The target is a sensor histidine kinase from Actinomycetes, possibly a single domain of it.

Target sequence: MLGLLRETGEPSVAAPQRTLSDLDELIADTRSAGTSVRSRSRGSLDTLPAVVSREGYRIVQEGLTNAARHGHGPVTVRVDVSPDGLEIELINAVARSASGGAAAPGGGRGLIGMRERVLLLGGRVTAGVDGEVWRVRVRLPIGADG

Starting binder: SRARYYLRRFLRLGTQRAGDEVMDALFELADEGQDDPAADREFVEVHAEVGAASLRNGRYPPPA

Co-folded model of the target and the binder:
């Protein structure tokens, strides 16, 4: 305690955490920044537990940032809610072996952090090059509290 | 396949409408690909070709 640390009344984070209810705004912002995005969601996003919905938003946000940095052409985003959970897939084109043998595109720190968070929620994630696309697939369980 | 038919139209015409038709076909392939590996492979291939064309010619620019 350091008595001074966090100084006790650490103010709340000023911006509330975004959730998948903000997905349309995220897509629109990404398009305004110059990235071609095609998005489709299915199922009721409003039924997601808050933790799952916040992580889902972050996954899409980080995936779109990665696509803008490393890919070309449209990014496809699918967000599906079902009784089995939340499924998210992001895909964008990349040149096959364009990196000359380097690891898959995508910042290592961002992907590592996402994998850790997904695992903490009991989910699964795969990310990598598949032919001439970069593909991220994430599954987050819902109702696991039950 | 329907997706490749629309892809060829998009590559030739380069219009926004032709691009929208390809993207609709792509989402149908994505849905089918959840349970059909051949559909999933086609989805990936067509997606890659749309991306290459977009980079090469700007024939499918981002929505305004």
């Amino acid at each position: 305690m350091l008595g001074l640390l966090r100084e006790t009344g650490e103010p709340s984070v000023a911006a509330p955490q975004r959730t998948l209810s903000d997905l349309d705004e995220l897509i629109a912002d990404t398009r305004s920044a110059g990235t071609s995005v095609r998005s489709r969601s299915r199922g009721s996003l409003d039924t997601l537990p808050a933790v799952v919905s916040r992580e889902g938003y972050r996954i899409v946000q980080e995936g779109l940032t990665n696509a803008a940095r490393h890919g070309h052409g449209p990014v496809t985003v699918r967000v599906d809610v079902s009784p089995d959970g939340l499924e998210i897939e992001l895909i964008n084109a990349v040149a096959r072996s364009a990196s000359g043998g380097a690891a898959a595109p995508g910042g290592g720190r961002g992907l590592i952090g996402m994998r850790e968070r997904v695992l903490l929620l009991g989910g699964r994630v795969t990310a990598g090059v598949d032919g001439e696309v970069w593909r991220v697939r994430v599954r987050l369980p819902i109702g696991a509290d039950g | 396949s329907r997706a490749r038919y629309y892809l060829r139209r998009f590559l030739r015409l380069g219009t926004q409408r032709a691009g929208d038709e390809v993207m609709d076909a792509l989402f149908e392939l994505a849905d089918e690909g959840q349970d059909d590996p051949a559909a999933d492979r086609e989805f990936v291939e067509v997606h890659a070709e749309v991306g290459a064309a977009s980079l090469r010619n700007g024939r499918y620019p981002p929505p305004a």

All structures and binding effects described here come from computation, and none has been measured.

With Ala52 to Phe, in its third helix, the binder likely ranks above the starting design. Ala52 only grazes the target's His72, whereas the phenyl ring rests against target Val94, Ala95 and Glu132. Binder Tyr60 also gains a contact with target Pro74. The larger side chain seems to cover surface that a methyl group cannot reach. This variant becomes the baseline, the design on which further substitutions are made.

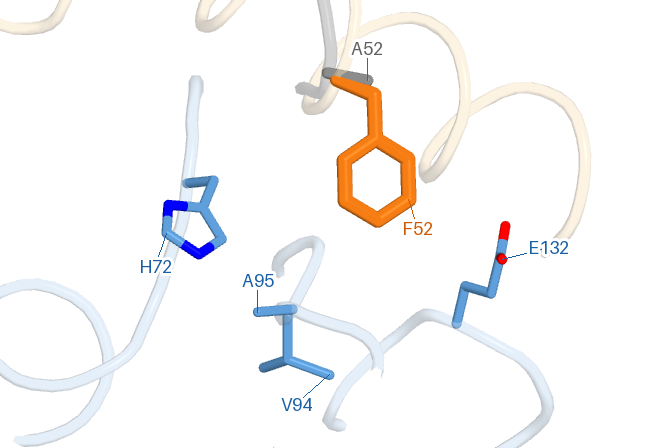
Ala52 to Phe near target His72, Val94, Ala95 and Glu132, with the old side chain gray, the new one orange and target residues blue. Only one of the repeated predictions is pictured each time, with dashes for its possible hydrogen bonds; the text counts only contacts that most of the models share.

Change: Phe27 to Glu and Gly51 to Thr. Predicted effect on the binder's hold on the target: far looser. In the baseline, Phe27 on the second helix lies across target Arg38, Ser39, Arg40, Thr76 and Arg78, while Gly51 on the third skims target His72, Gly73, Pro74 and Ala93. The variant cannot be placed reliably on the target. Losing the ring could be responsible, as could crowding by threonine, and the pair does not separate the two.

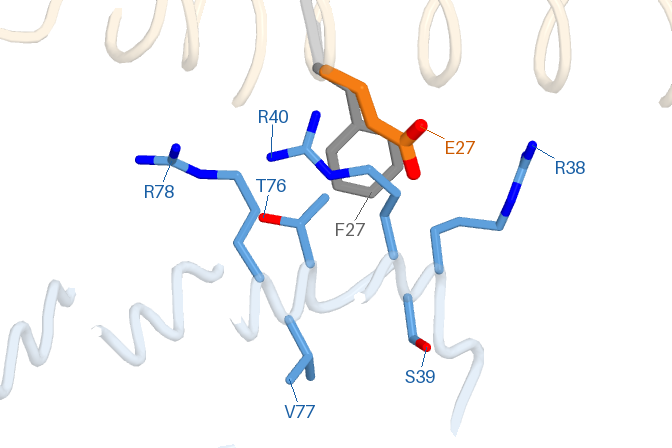
Phe27 to Glu, overlaid on the baseline's pose, among target Arg38, Arg40, Thr76 and Arg78.

In silico, Asp40 to Gln should sharply lower affinity for the target. Asp40, on the binder's third helix, forms salt bridges with target Arg135 and Arg137, despite sitting near the like-charged Asp130 of the target. With glutamine, no dependable binding arrangement emerges. A neutral amide would ease that repulsion, but the charge pairing it gives up is probably worth much more.

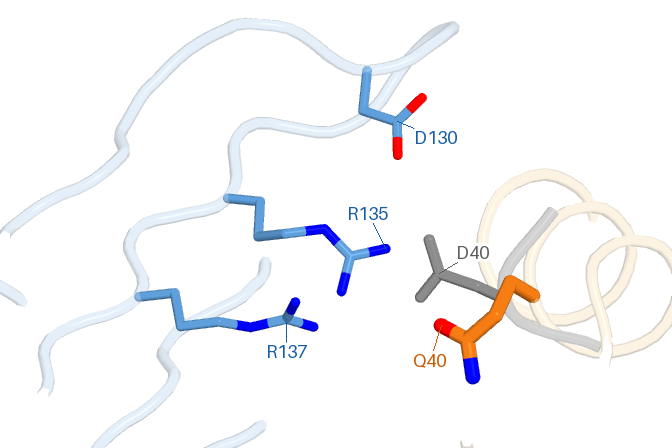
Asp40 to Gln beside target Asp130, Arg135 and Arg137.

With Phe27 to Asp and Gln34 to Val, both in the second helix, the binder likely ranks far below the baseline. Asp27 forms a salt bridge with target Arg38 but loses the ring's broad packing. Gln34 brushes target Arg78, Asp80 and Glu87, and valine makes no lasting contact. Binder Asp20 also loses its salt bridge to target Arg38, and binder His47 its hydrogen bond to the backbone of target Ile91. Charge appears a poor replacement for the ring even among arginines, though Val34 may share the blame.

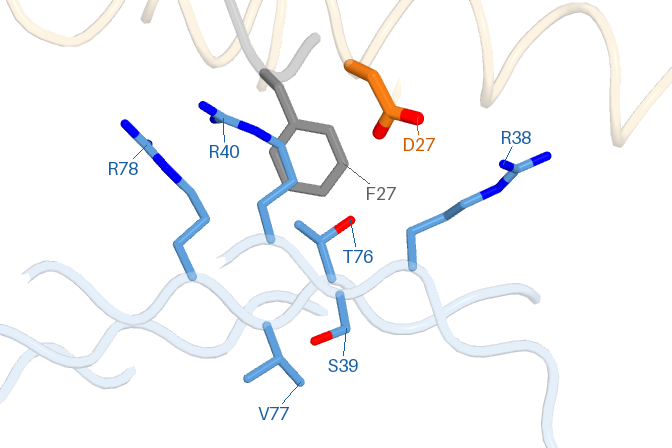
Phe27 to Asp against target Arg38, Ser39, Arg40, Thr76 and Arg78.

Change: Val44 to Lys, Tyr60 to Trp and Pro63 to His. Expected effect on the binder's grip: much looser. Val44, on the third helix, sits against target Asp130 and Val133. In the binder's terminal loop, Tyr60 hydrogen-bonds to target Arg38 and leans on Pro74, while Pro63 lightly meets target Gly34 and Thr35. The variant's placement is too uncertain to assign contacts. A long, positive lysine may fit badly near target Arg135, but any of the substitutions could contribute.

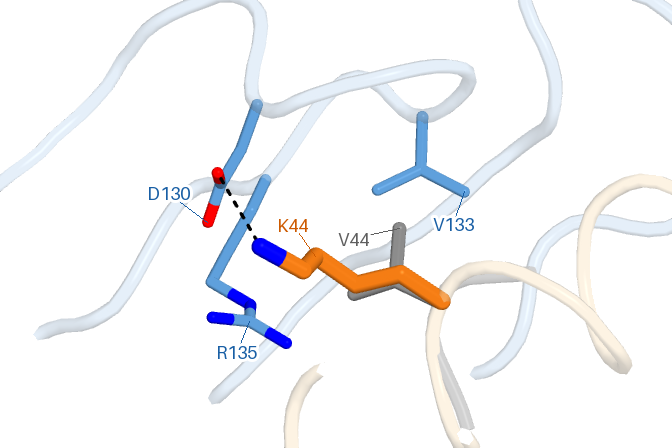
Val44 to Lys with target Asp130, Val133 and Arg135.

In silico, Leu55 to Glu should raise affinity for the target. This third-helix position lies against target His72 both before and after, so the contacts do not explain the gain. One possibility is that a carboxylate suits the polar histidine and nearby water better than leucine does. Glu55 joins Phe52 in the baseline.

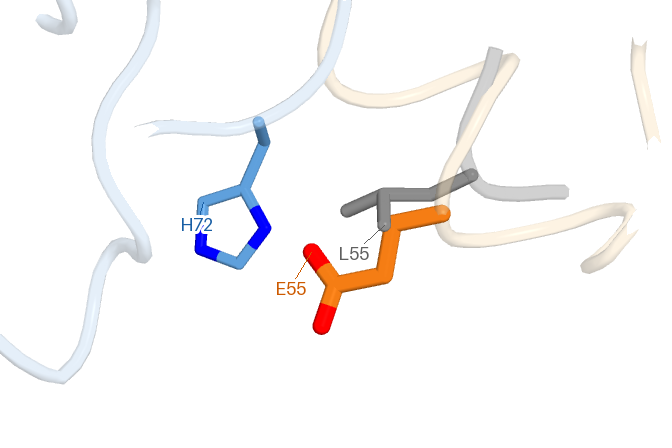
Leu55 to Glu next to target His72.

With Asp40 to Glu, the binder likely falls well below the baseline. In the current baseline, Asp40 pairs with target Arg135 and lies close to target Asp130. Glu40 pairs with both Arg135 and Arg137, which looks favorable and leaves the large drop unexplained. Since glutamine also fares badly, the extra methylene common to both may be the trouble, and charge alone seems insufficient here. Asp40 stays.

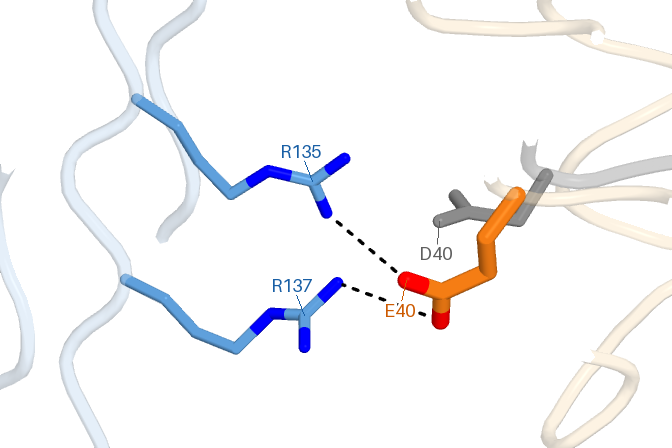
Asp40 to Glu facing target Arg135 and Arg137.

Change: Met23 to Tyr, in the second helix. Computed effect on the binder's hold: neither appreciably tighter nor looser. Methionine contacts target Arg38 and Pro74, and tyrosine keeps both while adding Thr76. Target His72 gains packing from binder Phe52 and a hydrogen bond from binder Glu55, but binder Val50 leaves target Pro74. These shifts may roughly cancel, and the baseline keeps Met23.

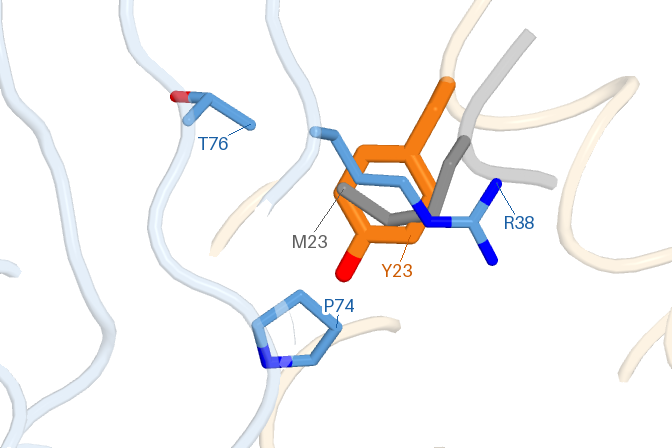
Met23 to Tyr near target Arg38, Pro74 and Thr76.

In silico, combining Phe27 to Tyr, Ala30 to Glu and Gln34 to Asn should greatly weaken binding. All three original residues meet target Arg78: Phe27 as part of its wide footprint, Ala30 through close packing and Gln34 only faintly. No convincing complex is found for the variant. An added hydroxyl at 27 or a longer side chain at 30 might overfill a snug patch, but neither is tested alone.

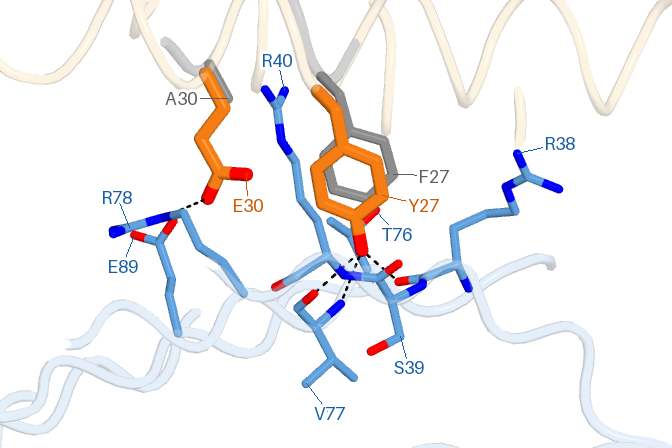
Phe27 to Tyr and Ala30 to Glu around target Arg38, Arg40, Thr76, Arg78 and Glu89.

With Ala48 to Gly, the binder likely ranks far beneath the baseline. The alanine methyl, midway along the third helix, touches target Glu132, and without it the binder has no well-defined position on the target. Glycine removes that packing group and also tends to destabilize helices, so either effect could account for the loss.

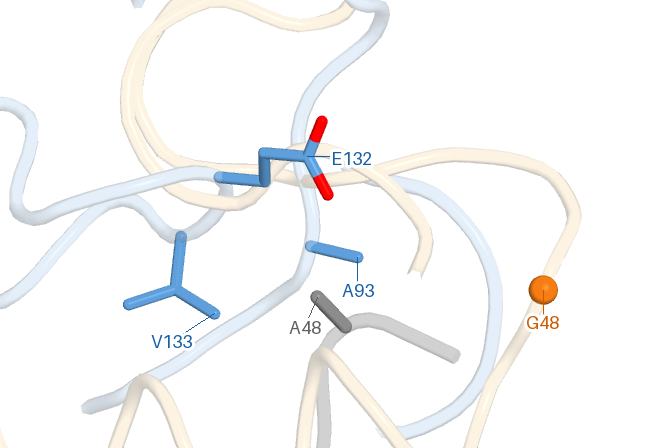
Ala48 to Gly, superimposed on the baseline's pose, with target Ala93, Glu132 and Val133.

Change: Met23 to Tyr and Phe43 to Tyr. Predicted effect on the binder's hold: tighter. Tyr23 contacts target Arg38 and Pro74, as methionine does. On the third helix, Phe43 rests on target Ile91, while Tyr43 also lies against target Glu89 and Arg135 and hydrogen-bonds to Glu89. Elsewhere, binder Phe52 gains contact with target His72, and binder Asp31 approaches the target's like-charged Asp80. Binder His47 loses its bond to the target Ile91 backbone, and binder Val50 its contact with target Pro74.

Because Tyr23 alone makes little difference on the same baseline, the gain points to Tyr43, at least in its company. The hydroxyl plausibly adds a polar anchor while the ring preserves the packing. Both tyrosines enter the baseline.

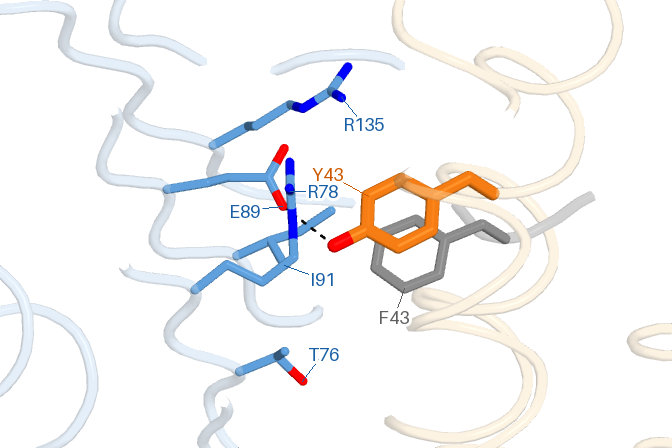
Phe43 to Tyr among target Thr76, Arg78, Glu89, Ile91 and Arg135.

In silico, Phe27 to Leu together with Arg59 to Gln should cut affinity substantially. Binder Arg59, on the third helix, has no persistent partner on the target, whereas Phe27 spans the patch around target Arg38, Arg40 and Arg78. The variant yields no trustworthy pose. Suspicion falls on leucine, which is hydrophobic but lacks a flat aromatic face to lay against arginines, although an indirect effect of Gln59 remains possible.

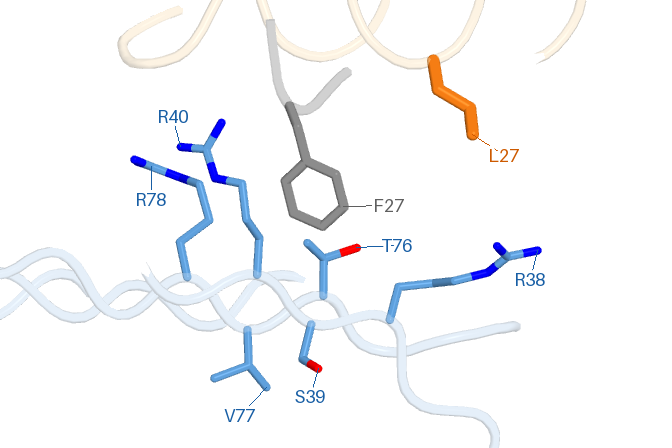
Phe27 to Leu, overlaid on the baseline's pose, against target Arg38, Arg40, Thr76 and Arg78.

With Ala48 to Phe, the variant is likely a much poorer binder than the baseline. Alanine fits against target Glu132, but with phenylalanine the docking becomes uncertain. The ring is probably too bulky for the gap. Taken with the glycine result, this suggests that position 48 needs a small side chain that supports the helix.

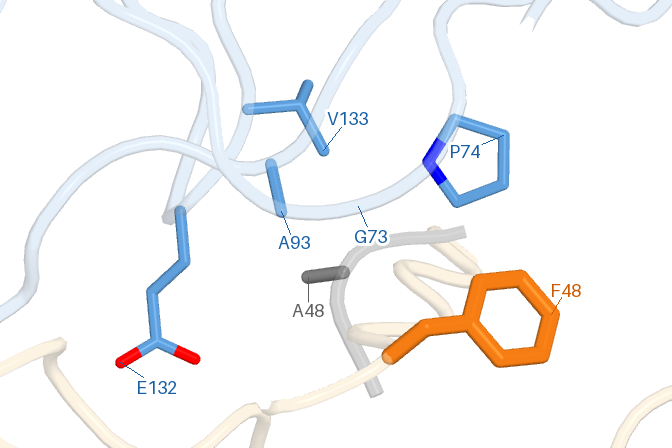
Ala48 to Phe, placed on the baseline's pose, near target Gly73, Pro74, Ala93, Glu132 and Val133.

Change: Gly19 to Glu, Phe52 to His and Ser54 to Val. Modelled effect on the binder's grip: tighter. Gly19, on the second helix, hardly reaches target Arg38, while glutamate lies along it and forms a salt bridge. Phe52 contacts target His72, Ala93, Val94, Arg96 and Glu132. Histidine keeps only the Glu132 packing but adds hydrogen bonds to Glu132 and the Val94 backbone. Also on the third helix, Val54 turns serine's glancing contact with target Pro74 into nonpolar packing. Each substitution could help, and none can be singled out. All three pass into the baseline.

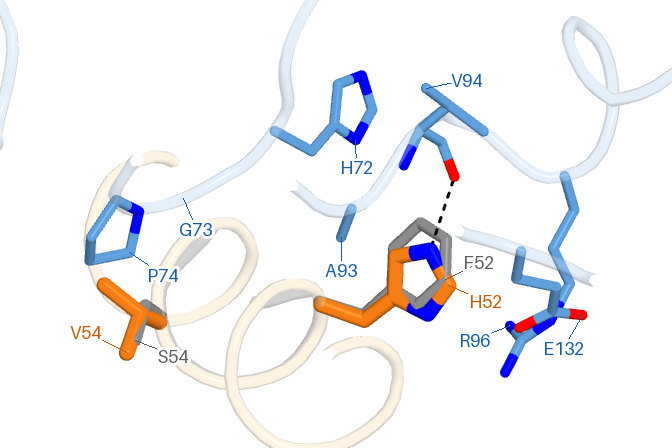
Phe52 to His and Ser54 to Val with target His72, Pro74, Val94, Arg96 and Glu132.

In silico, Val44 to Ala should lower affinity steeply. Binder Val44 presses against target Val133, and the alanine variant settles into no reliable complex. A lone methyl probably falls short of this hydrophobic contact. The earlier variant containing Lys44 is also consistent with a need for compact, nonpolar bulk here.

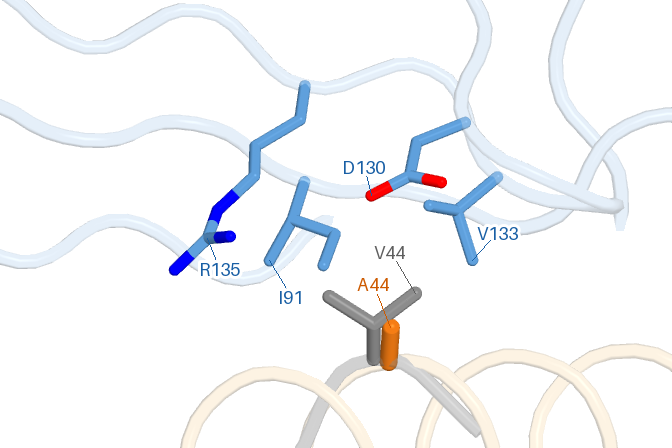
Val44 to Ala, superimposed on the baseline's pose, beside target Ile91, Asp130, Val133 and Arg135.

With Tyr23 to Ile, the binder likely ranks below the baseline. Isoleucine keeps the contact with target Arg38 but loses Pro74. Binder His47 gains hydrogen bonds to target Thr76 and the Ile91 backbone, and binder Val50 returns to target Pro74. Against that, binder Tyr43 leaves target Arg135, and binder Glu55 loses its hydrogen bond to the target Gly73 backbone. Methionine and tyrosine both span Arg38 and Pro74, so the shorter, branched isoleucine may lack the reach. Tyr23 stays.

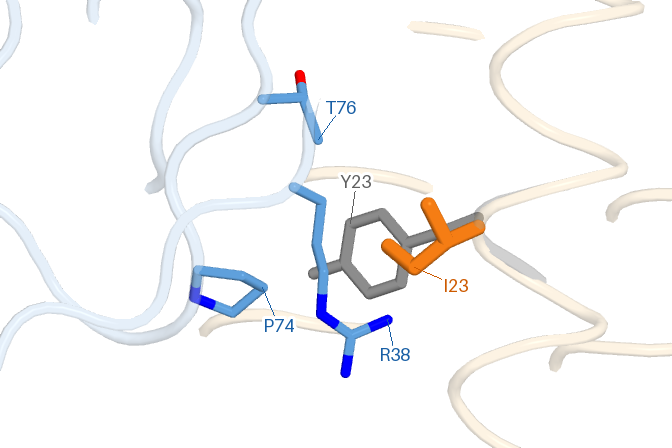
Tyr23 to Ile near target Arg38, Pro74 and Thr76.

The best design overall carries Gly19 to Glu, Met23 to Tyr, Phe43 to Tyr, Ala52 to His, Ser54 to Val and Leu55 to Glu. It is predicted to bind far better than the starting design, and its interface is modelled with confidence.

Final binder: SRARYYLRRFLRLGTQRAEDEVYDALFELADEGQDDPAADREYVEVHAEVGHAVERNGRYPPPA

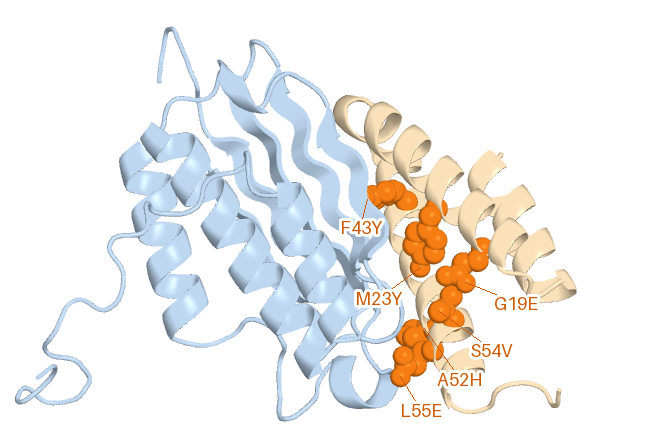
The whole final complex, with the target pale blue, the binder pale orange and side chains that differ from the start as orange spheres.

The predictions favor a binder that lays two helices across the target's arginine-rich strands and adjoining loops. On the second helix, they favor Phe27 over the patch formed by target Arg38, Ser39, Arg40, Thr76 and Arg78, with a long side chain such as tyrosine or methionine at 23 to span target Arg38 and Pro74. Acids appear to belong around this packing: binder Glu19 and Asp20 pair with target Arg38, and binder Asp31 with target Arg40 and Arg42.

On the third helix, they favor the short acid Asp40 at target Arg135, Tyr43 at target Glu89 and Ile91, Val44 at target Val133, and the small Ala48 at target Glu132. Position 52 does well with a ring that reaches target Val94 and Glu132, and position 55 with glutamate beside target His72. Binder Glu19, His52 and Val54 are supported only as a group.

The predictions argue against lengthening Asp40, with or without its charge, shrinking Val44, putting glycine or a bulky ring at 48, and using isoleucine at 23. Replacing Phe27 also looks risky, since every variant that does so fares far worse, though each carries other substitutions too. On this highly charged surface, a new salt bridge does not by itself promise better predicted binding, and side-chain size and shape seem to matter at least as much.